The target was a ZZ-type domain-containing protein from Xanthomonadaceae.

Target sequence: MRHAQVPVFPCDICGTRCKAGAGVHGFQRIPGYDLIVCRNCFQTNHDGWAPMHEEAFENHLALKDIRLPARNAQGWYPREP

Starting antibody Fv, numbered sequentially along each chain: VH: QVQLVQSGAEVKKPGSSVKVSCKASGGSLINSAISWVRQAPGQGLEWMGWILPVRGLTNYAQKFQGRVIITADESSNTAYMELNSLKSEDTAVYYCAKRGLIRINRDDGPYVFVLDIWGQGTMVTVSS VL: DIVLTQTPLSLPVSLGDQASISCRSSQSVLQSKRNSKLHWYLQKPGQSPKLLIYKTSEKASGVPDRFSGSGSGTDFTLKISRVEAEDLGVYFCSQEEPYGKLTFGAGTKLELK

Predicted starting complex, target first:
């Protein structure tokens, strides 16, 4: 599955380049949203997608034809479906 | 609230190219879908395409495919629309636009391309 | 490809009249069960377009109650219950398709008799 070089891709939420592998450049999958995000976005948005990320999240779901989740008690989209 | 400020009017000869800029203030463009729409004098609105900068993804109207290049630069918070091989019928006001603060809900579908924030427009005149 | 047909193209009115503008889509938007992807814009002379109604019937911020939108499927209507001078200009309907394709109608010019 792996390339001769380590694959690099932008975080679906913040655009930070992620490498396949461990460490600060790692990634986290959120299968229910078909999201691949950097570890920082995953960890800092544990209680929902902060307002600054709302548009990126909405656009991603739109591109994937995935239904928006209900907003949580804070009015944020949950990190997981 | 985000505001969009476009570059100034341009006069171009047929066969040349124009590159219009659209700078955002009050928020980052990286997370937004940015659309380009033009309007020939006395005519209606015509969608040209959009960019989603965070993904580097573009979608162009078929009419402009091969002539239009839409880009964005995160460091300057600016989107660009370049139109090549200009003809006299490309004389128009060119707008950038995006969705503003309209919230959408689970029942609205995957997304809404409602354009409630518009740049002031850039007149491009193509004349021999 | 979707074509939006607006009727009439020109609508002469007196102030205080009721006005009704039609937008018909060549293809149904029932992929979205609420036709949420049909919008209306007003463009006054010398200005950028301004969002008036979104998702068929939702008023944008600051839009007076005299404006209403309705419709489903292929047929959509914008109504103004009592036209005021500030309402004069060109009205465009717009439809979006999946993955962000946009179409605009040709416009309806609301003008004084």
């Amino acid at each position: 599955m792996r390339h001769a070089q380590v694959p690099v891709f932008p975080c679906d939420i913040c655009g930070t380049r992620c490498k396949a592998g461990a460490g600060v450049h790692g990634f986290q999958r959120i299968p229910g949203y078909d999201l691949i995000v950097c570890r920082n976005c995953f960890q800092t948005n544990h209680d929902g997608w902060a307002p600054m990320h709302e548009e990126a999240f909405e656009n991603h779901l739109a591109l994937k034809d995935i239904r928006l989740p209900a907003r949580n008690a804070q009015g944020w989209y949950p990190r997981e479906p | 609230q985000v505001q969009l400020v476009q570059s100034g009017a341009e006069v171009k000869k047929p066969g040349s190219s124009v590159k219009v800029s659209c700078k955002a203030s009050g928020g980052s463009l990286i997370n937004s879908a940015i659309s380009w729409v033009r309007q020939a004098p006395g005519q209606g609105l015509e969608w040209m395409g959009w960019i989603l900068p965070v993904r580097g993804l573009t979608n162009y109207a078929q009419k402009f495919q091969g002539r239009v290049i839409i880009t964005a630069d995160e460091s300057s918070n600016t989107a660009y629309m370049e139109l090549n091989s200009l003809k006299s019928e490309d004389t128009a006001v060119y707008y950038c636009a995006k969705r503003g603060l309209i919230r959408i809900n689970r029942d609205d579908g995957p997304y809404v391309f409602v354009l409630d924030i518009w740049g002031q427009g850039t007149m491009v005149t193509v004349s021999s | 490809d979707i074509v939006l047909t607006q009727t009439p193209l020109s609508l002469p009115v007196s102030l205080g009249d009721q006005a009704s503008i039609s937008c018909r889509s060549s293809q149904s938007v029932l992929q979205s069960k609420r036709n949420s992807k049909l919008h209306w814009y007003l463009q006054k002379p010398g200005q950028s377009p301004k969002l008036l109604i979104y998702k068929t019937s939702e008023k944008a911020s600051g839009v007076p109650d005299r404006f209403s939108g309705s419709g489903s499927g292929t047929d959509f209507t914008l109504k103004i219950s009592r036209v005021e001078a500030e309402d004069l200009g060109v009205y465009f309907c717009s439809q979006e398709e999946p993955y962000g394709k946009l179409t605009f109608g040709a416009g309806t010019k609301l003008e004084l008799k």

All structures and binding outcomes here were predicted by computation, and none was measured.

The first mutant paired heavy-chain G109Y with light-chain Y99N. G109 had grazed target L68, and Y99 had rested against target L63. Predicted recognition of the target was intact, at about the same level, so the starting design remained the current lead. In a shifted pose, Y109 lay against target R67, while N99 hardly reached L63. Heavy-chain Y111 gained a hydrogen bond to the backbone of target I66, but heavy-chain R99 lost its salt bridge to target E58. Gains and losses may have cancelled.

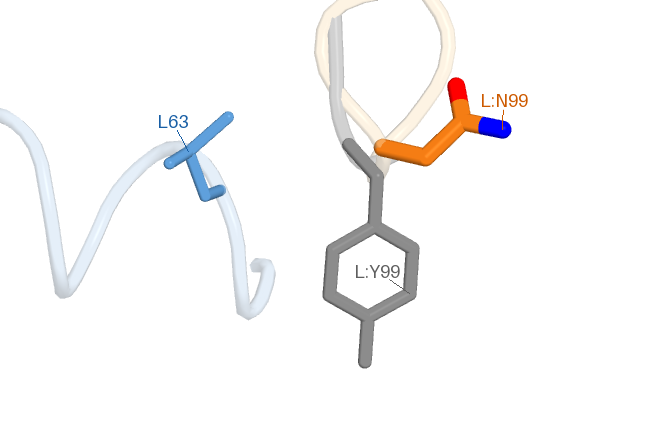
Light-chain Y99N near target L63, with the old side chain gray, the new one orange and target residues blue. Each close-up shows one of several predicted models, with close polar atoms joined by dashes; only those that persist from model to model count as bonds in the text.

Heavy-chain S32D/L57I replaced a serine that hydrogen-bonded to target E55 and a leucine that brushed target L63. This mutant was predicted to bind far less strongly than the current lead. No reliable pose emerged. An aspartate beside E55 could have introduced charge repulsion, although its effect was not separated from that of L57I.

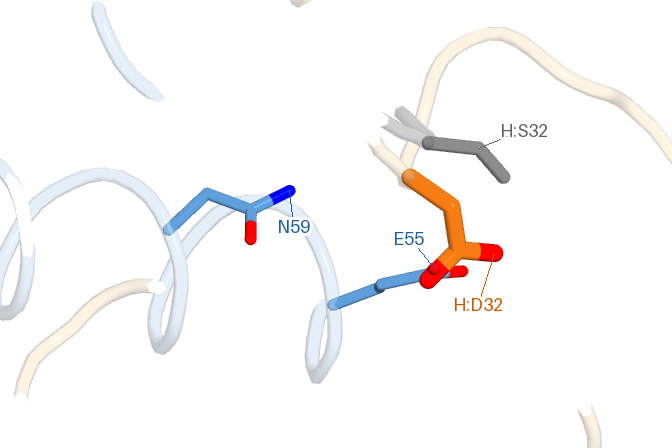
Heavy-chain S32D, overlaid on the lead's pose near target E55 and N59.

Heavy-chain R99G/R103N removed two CDR-H3 arginines. R99 had formed a salt bridge with target E58. R103 had formed one with target E54 and hydrogen-bonded to the backbone of target G75, while lying near the like charge of target R71. The computed effect on binding was a large reduction. The complex could not be modelled with confidence, but lost charge pairing and the flexibility of glycine were plausible causes.

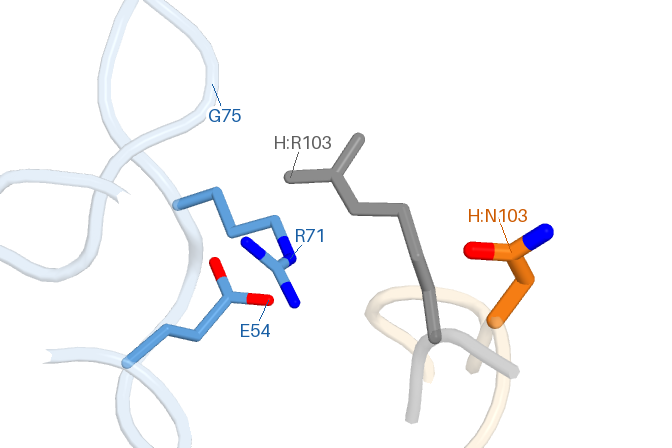
Heavy-chain R103N, overlaid on the lead's pose near target E54, R71 and G75.

Heavy-chain R99N/R103K changed the same partners of target E58 and E54 to an amide and a lysine. Predicted recognition was far poorer, and the pose was again uncertain. Keeping a positive charge at position 103 was apparently not enough in this pair.

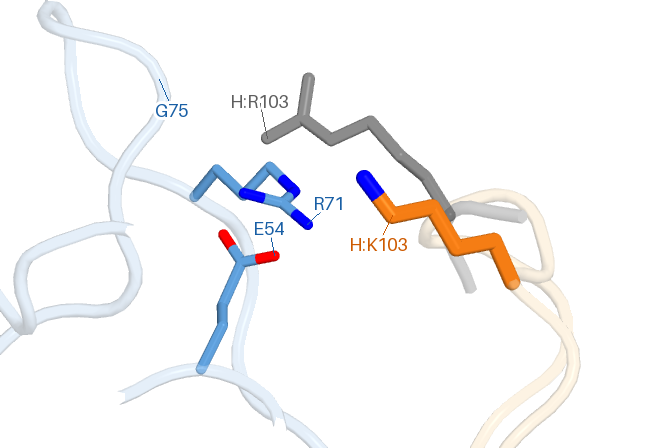
Heavy-chain R103K with target E54, R71 and G75.

Next came heavy-chain R55Q/K98S. R55, in CDR-H2, had made a salt bridge to target D12 and a hydrogen bond to target H60, close to the positive target K64. K98, in CDR-H3, had paired with target E55. The mutant was expected to bind much more weakly than the current lead and gave no dependable pose. Removing two salt bridges together was a possible explanation.

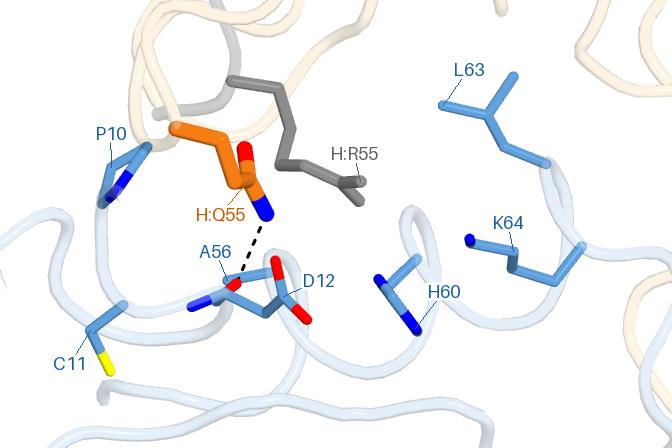
Heavy-chain R55Q among target residues including D12, H60 and K64.

Heavy-chain W50F/V54E altered two CDR-H2 residues that had packed against target L63 and C14, respectively. The predicted effect on binding was a steep reduction, with no trustworthy pose. The smaller ring might have covered L63 less well, and glutamate would have brought a charge into a nonpolar contact.

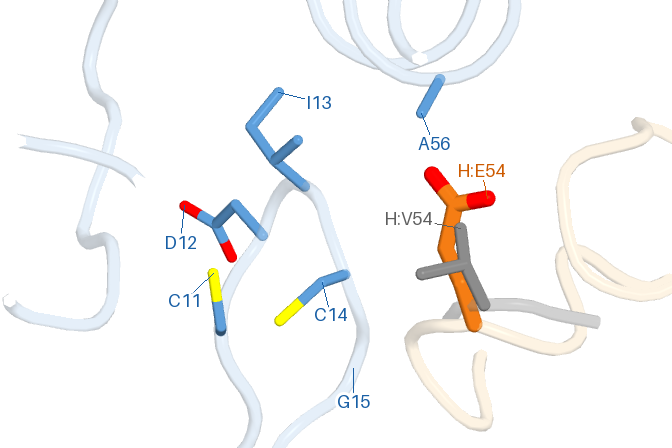
Heavy-chain V54E beside target C11 to G15 and A56.

Heavy-chain R99F was combined with light-chain Y99F, changing the partners of target E58 and L63, respectively. Modelled recognition was much poorer, and the new contacts could not be assigned. Phenylalanine could not have kept the E58 salt bridge, though the missing light-chain hydroxyl might also have mattered.

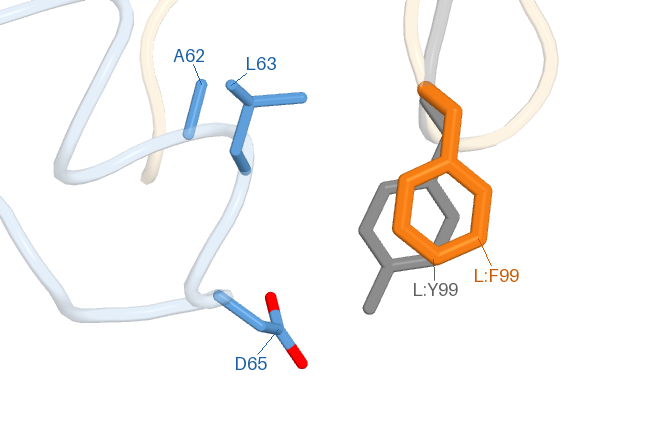
Light-chain Y99F, overlaid on the lead's pose near target A62, L63 and D65.

Heavy-chain R55L/P110M replaced the arginine that engaged target D12 and H60 and a CDR-H3 proline that sat against target A62. The mutant was predicted to bind less strongly than the current lead. Its pose was unresolved. The loss of polar contacts, or of proline's restraint on the loop, could have contributed.

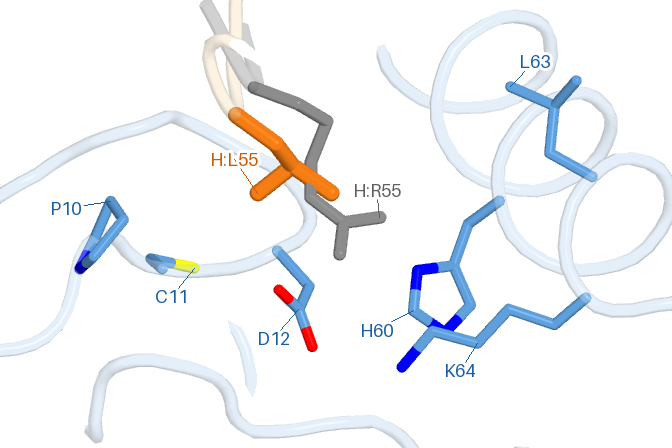
Heavy-chain R55L among target residues including P10, D12 and H60.

Heavy-chain G109Y/P110I enlarged neighbouring residues, the glycine that skimmed target L68 and the proline that met target A62. The computed effect on binding was a reduction, without a convincing pose. G109Y had been tolerated in the first mutant, which cast some suspicion on P110I, although the differing partner substitutions prevented a clean comparison.

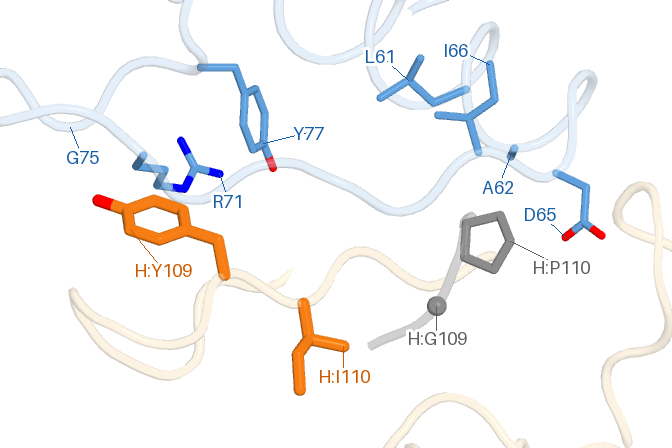
Heavy-chain G109Y/P110I, overlaid on the lead's pose near target L61, A62, D65 and I66.

Heavy-chain R103W/Y111A replaced the arginine near target E54, R71 and G75, along with a CDR-H3 tyrosine that had no lasting target contact. Predicted recognition was better, and this mutant became the current lead. The pose shifted, placing W103 against target E58 and A111 among target L61, A62 and L68. Heavy-chain G109 gained a backbone-to-backbone hydrogen bond with target L68, and heavy-chain R99 a hydrogen bond to target N59, while heavy-chain I104 and P110 lost their packing on L68 and A62. The small alanine may have let the loop settle onto this nonpolar patch, and removing R103 may have relieved repulsion from R71. Neither substitution was tested alone.

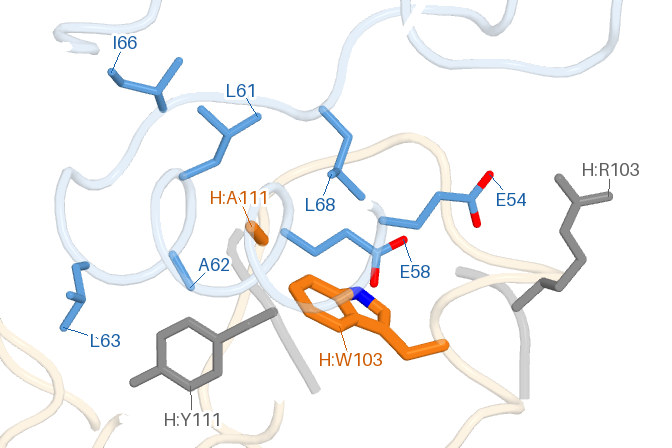
Heavy-chain R103W/Y111A with target residues including E58, L61, A62 and L68.

Heavy-chain N31P/A33I changed CDR-H1. N31 had hydrogen-bonded to the backbone of target M52, touched target A56 and bonded through its own backbone to target N59. A33 had only grazed target E55 and N59. The mutant was predicted to bind more strongly than the current lead and took its place. P31 lay against E55 and A56 and kept the backbone bond, while I33 reached target N59 and L63 as heavy-chain L52 lost its N59 contact. Fuller packing along the target helix probably outweighed the lost bond to M52.

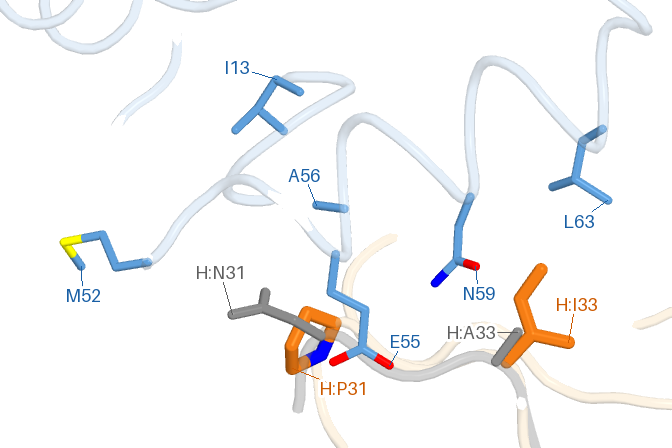
Heavy-chain N31P/A33I with target residues including E55, A56, N59 and L63.

Heavy-chain V54T/A111L changed the valine on target C14 and the alanine among target L61, A62 and L68. Computed recognition was far poorer. T54 still touched C14, but the pose moved and L111 found no stable contact. The hydrogen bonds from heavy-chain R99 to target N59 and heavy-chain G109 to target L68 disappeared. Leucine, like the original tyrosine, seemed too bulky for the alanine's site, though a cost from V54T could not be excluded.

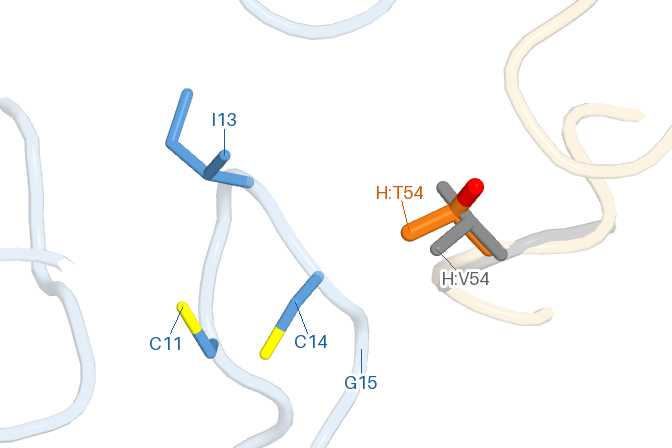
Heavy-chain V54T with target C11, I13, C14 and G15.

Heavy-chain R55V/R99Q exchanged the arginine engaging target D12 and H60 and the one engaging target E58 and N59. The mutant was expected to bind about as strongly as the current lead and was not carried forward. V55 packed against target P10 and D12, whereas Q99 made no persistent contact. In the altered pose, heavy-chain G109 lost its backbone bond and heavy-chain A111 left target L61 and A62, but heavy-chain L101 settled against target E58, N59 and A62. This new packing may have compensated, so neither arginine appeared indispensable here.

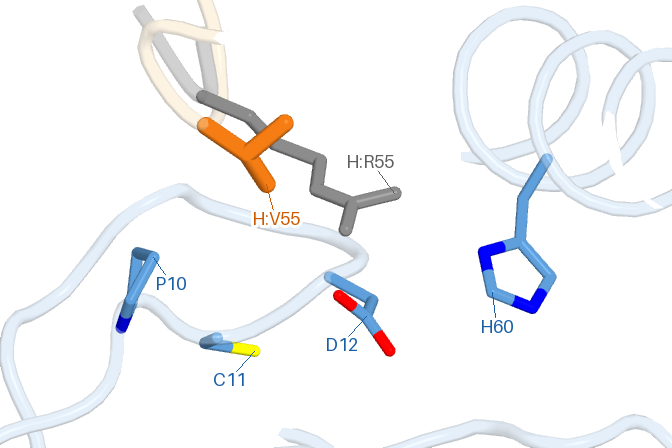
Heavy-chain R55V with target P10, C11, D12 and H60.

Heavy-chain P31I/R55N replaced the proline on target E55 and A56 and, again, the arginine at target D12 and H60. The predicted effect on binding was a large reduction. The pose shifted, and I31 kept the A56 contact and the backbone bond to target N59 but no longer packed against E55. N55 had no steady partner. Unlike valine, asparagine seemed to offer nothing in exchange for the arginine's contacts, although P31I may have shared the cost.

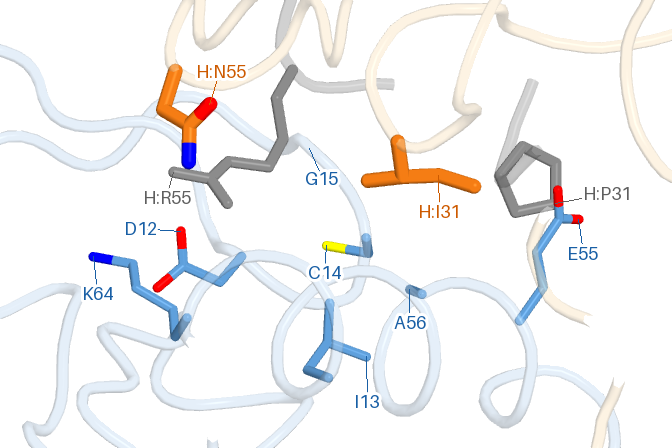
Heavy-chain P31I/R55N with target residues including D12, E55 and A56.

Heavy-chain V54L/A111G enlarged the residue on target C14 and removed the methyl group among target L61, A62 and L68. Modelled recognition was poorer. L54 touched both target C14 and G15, while G111 only brushed target A62, I66 and R67. The lost alanine packing was the likelier cause, suggesting that position 111 could be too small as well as too large.

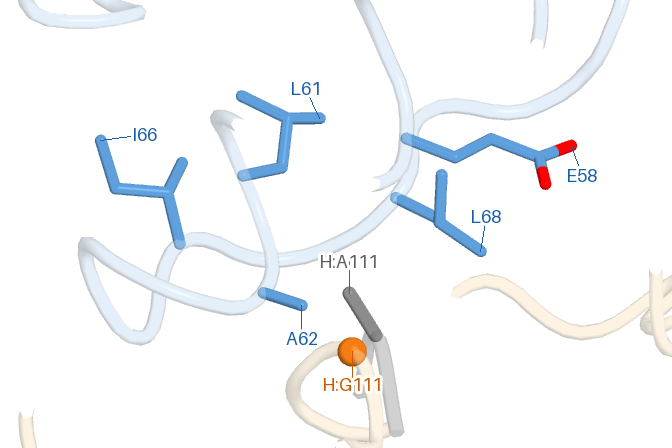
Heavy-chain A111G with target E58, L61, A62, I66 and L68.

Heavy-chain S32M/R55V replaced the serine hydrogen-bonded to target E55 and the arginine paired with target D12 and H60. The mutant was predicted to bind more strongly than the current lead and succeeded it. M32 lay against E55, and V55 against target P10. Heavy-chain R99 added packing on target A62, and light-chain Y99 gained a backbone-to-backbone hydrogen bond with target L63. Nonpolar packing apparently made up for the polar bonds. Because R55V had been neutral alongside R99Q, the advantage here could have come from M32, from keeping R99, or from both.

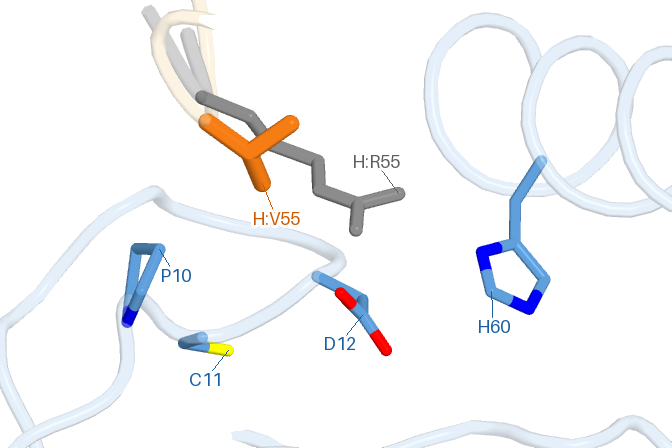
Heavy-chain R55V beside target P10, C11, D12 and H60.

The best design overall carried heavy-chain N31P/S32M/A33I/R55V/R103W/Y111A with an unchanged light chain. It was predicted to bind far better than the starting antibody, through a confidently modelled interface.

Final sequence: VH: QVQLVQSGAEVKKPGSSVKVSCKASGGSLIPMIISWVRQAPGQGLEWMGWILPVVGLTNYAQKFQGRVIITADESSNTAYMELNSLKSEDTAVYYCAKRGLIWINRDDGPAVFVLDIWGQGTMVTVSS VL: DIVLTQTPLSLPVSLGDQASISCRSSQSVLQSKRNSKLHWYLQKPGQSPKLLIYKTSEKASGVPDRFSGSGSGTDFTLKISRVEAEDLGVYFCSQEEPYGKLTFGAGTKLELK

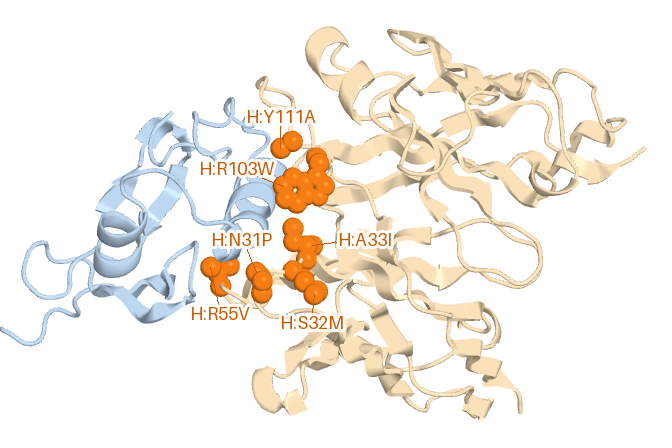
The whole final complex, with the target pale blue, the antibody pale orange and the substituted side chains as orange spheres.

The predictions favored close packing along the target's helical stretch from E55 to L63. In the heavy chain, this meant proline at 31, methionine at 32 and isoleucine at 33, with aromatic W50 and F113 on target L63 and aliphatic L101 on target E55 and E58. Alanine suited heavy-chain position 111, where it met target L61, A62 and L68 while nearby G109 bonded to the L68 backbone. Valines at heavy-chain 54 and 55 covered target C14 and P10. Heavy-chain W103 was retained, but the final contacts did not explain its role.

The favored design also matched charges, pairing heavy-chain K98, R99 and D108 with target E55, E58 and R67, respectively, and light-chain K37 with target D65. The predictions disfavored mutants with acidic residues at heavy-chain 32 or 54, leucine or glycine at 111, or replacements for P110, and most of those that removed K98 or R99. Salt bridges appeared expendable where new packing took their place. Since every mutant carried two substitutions, these preferences for individual positions remained inferences.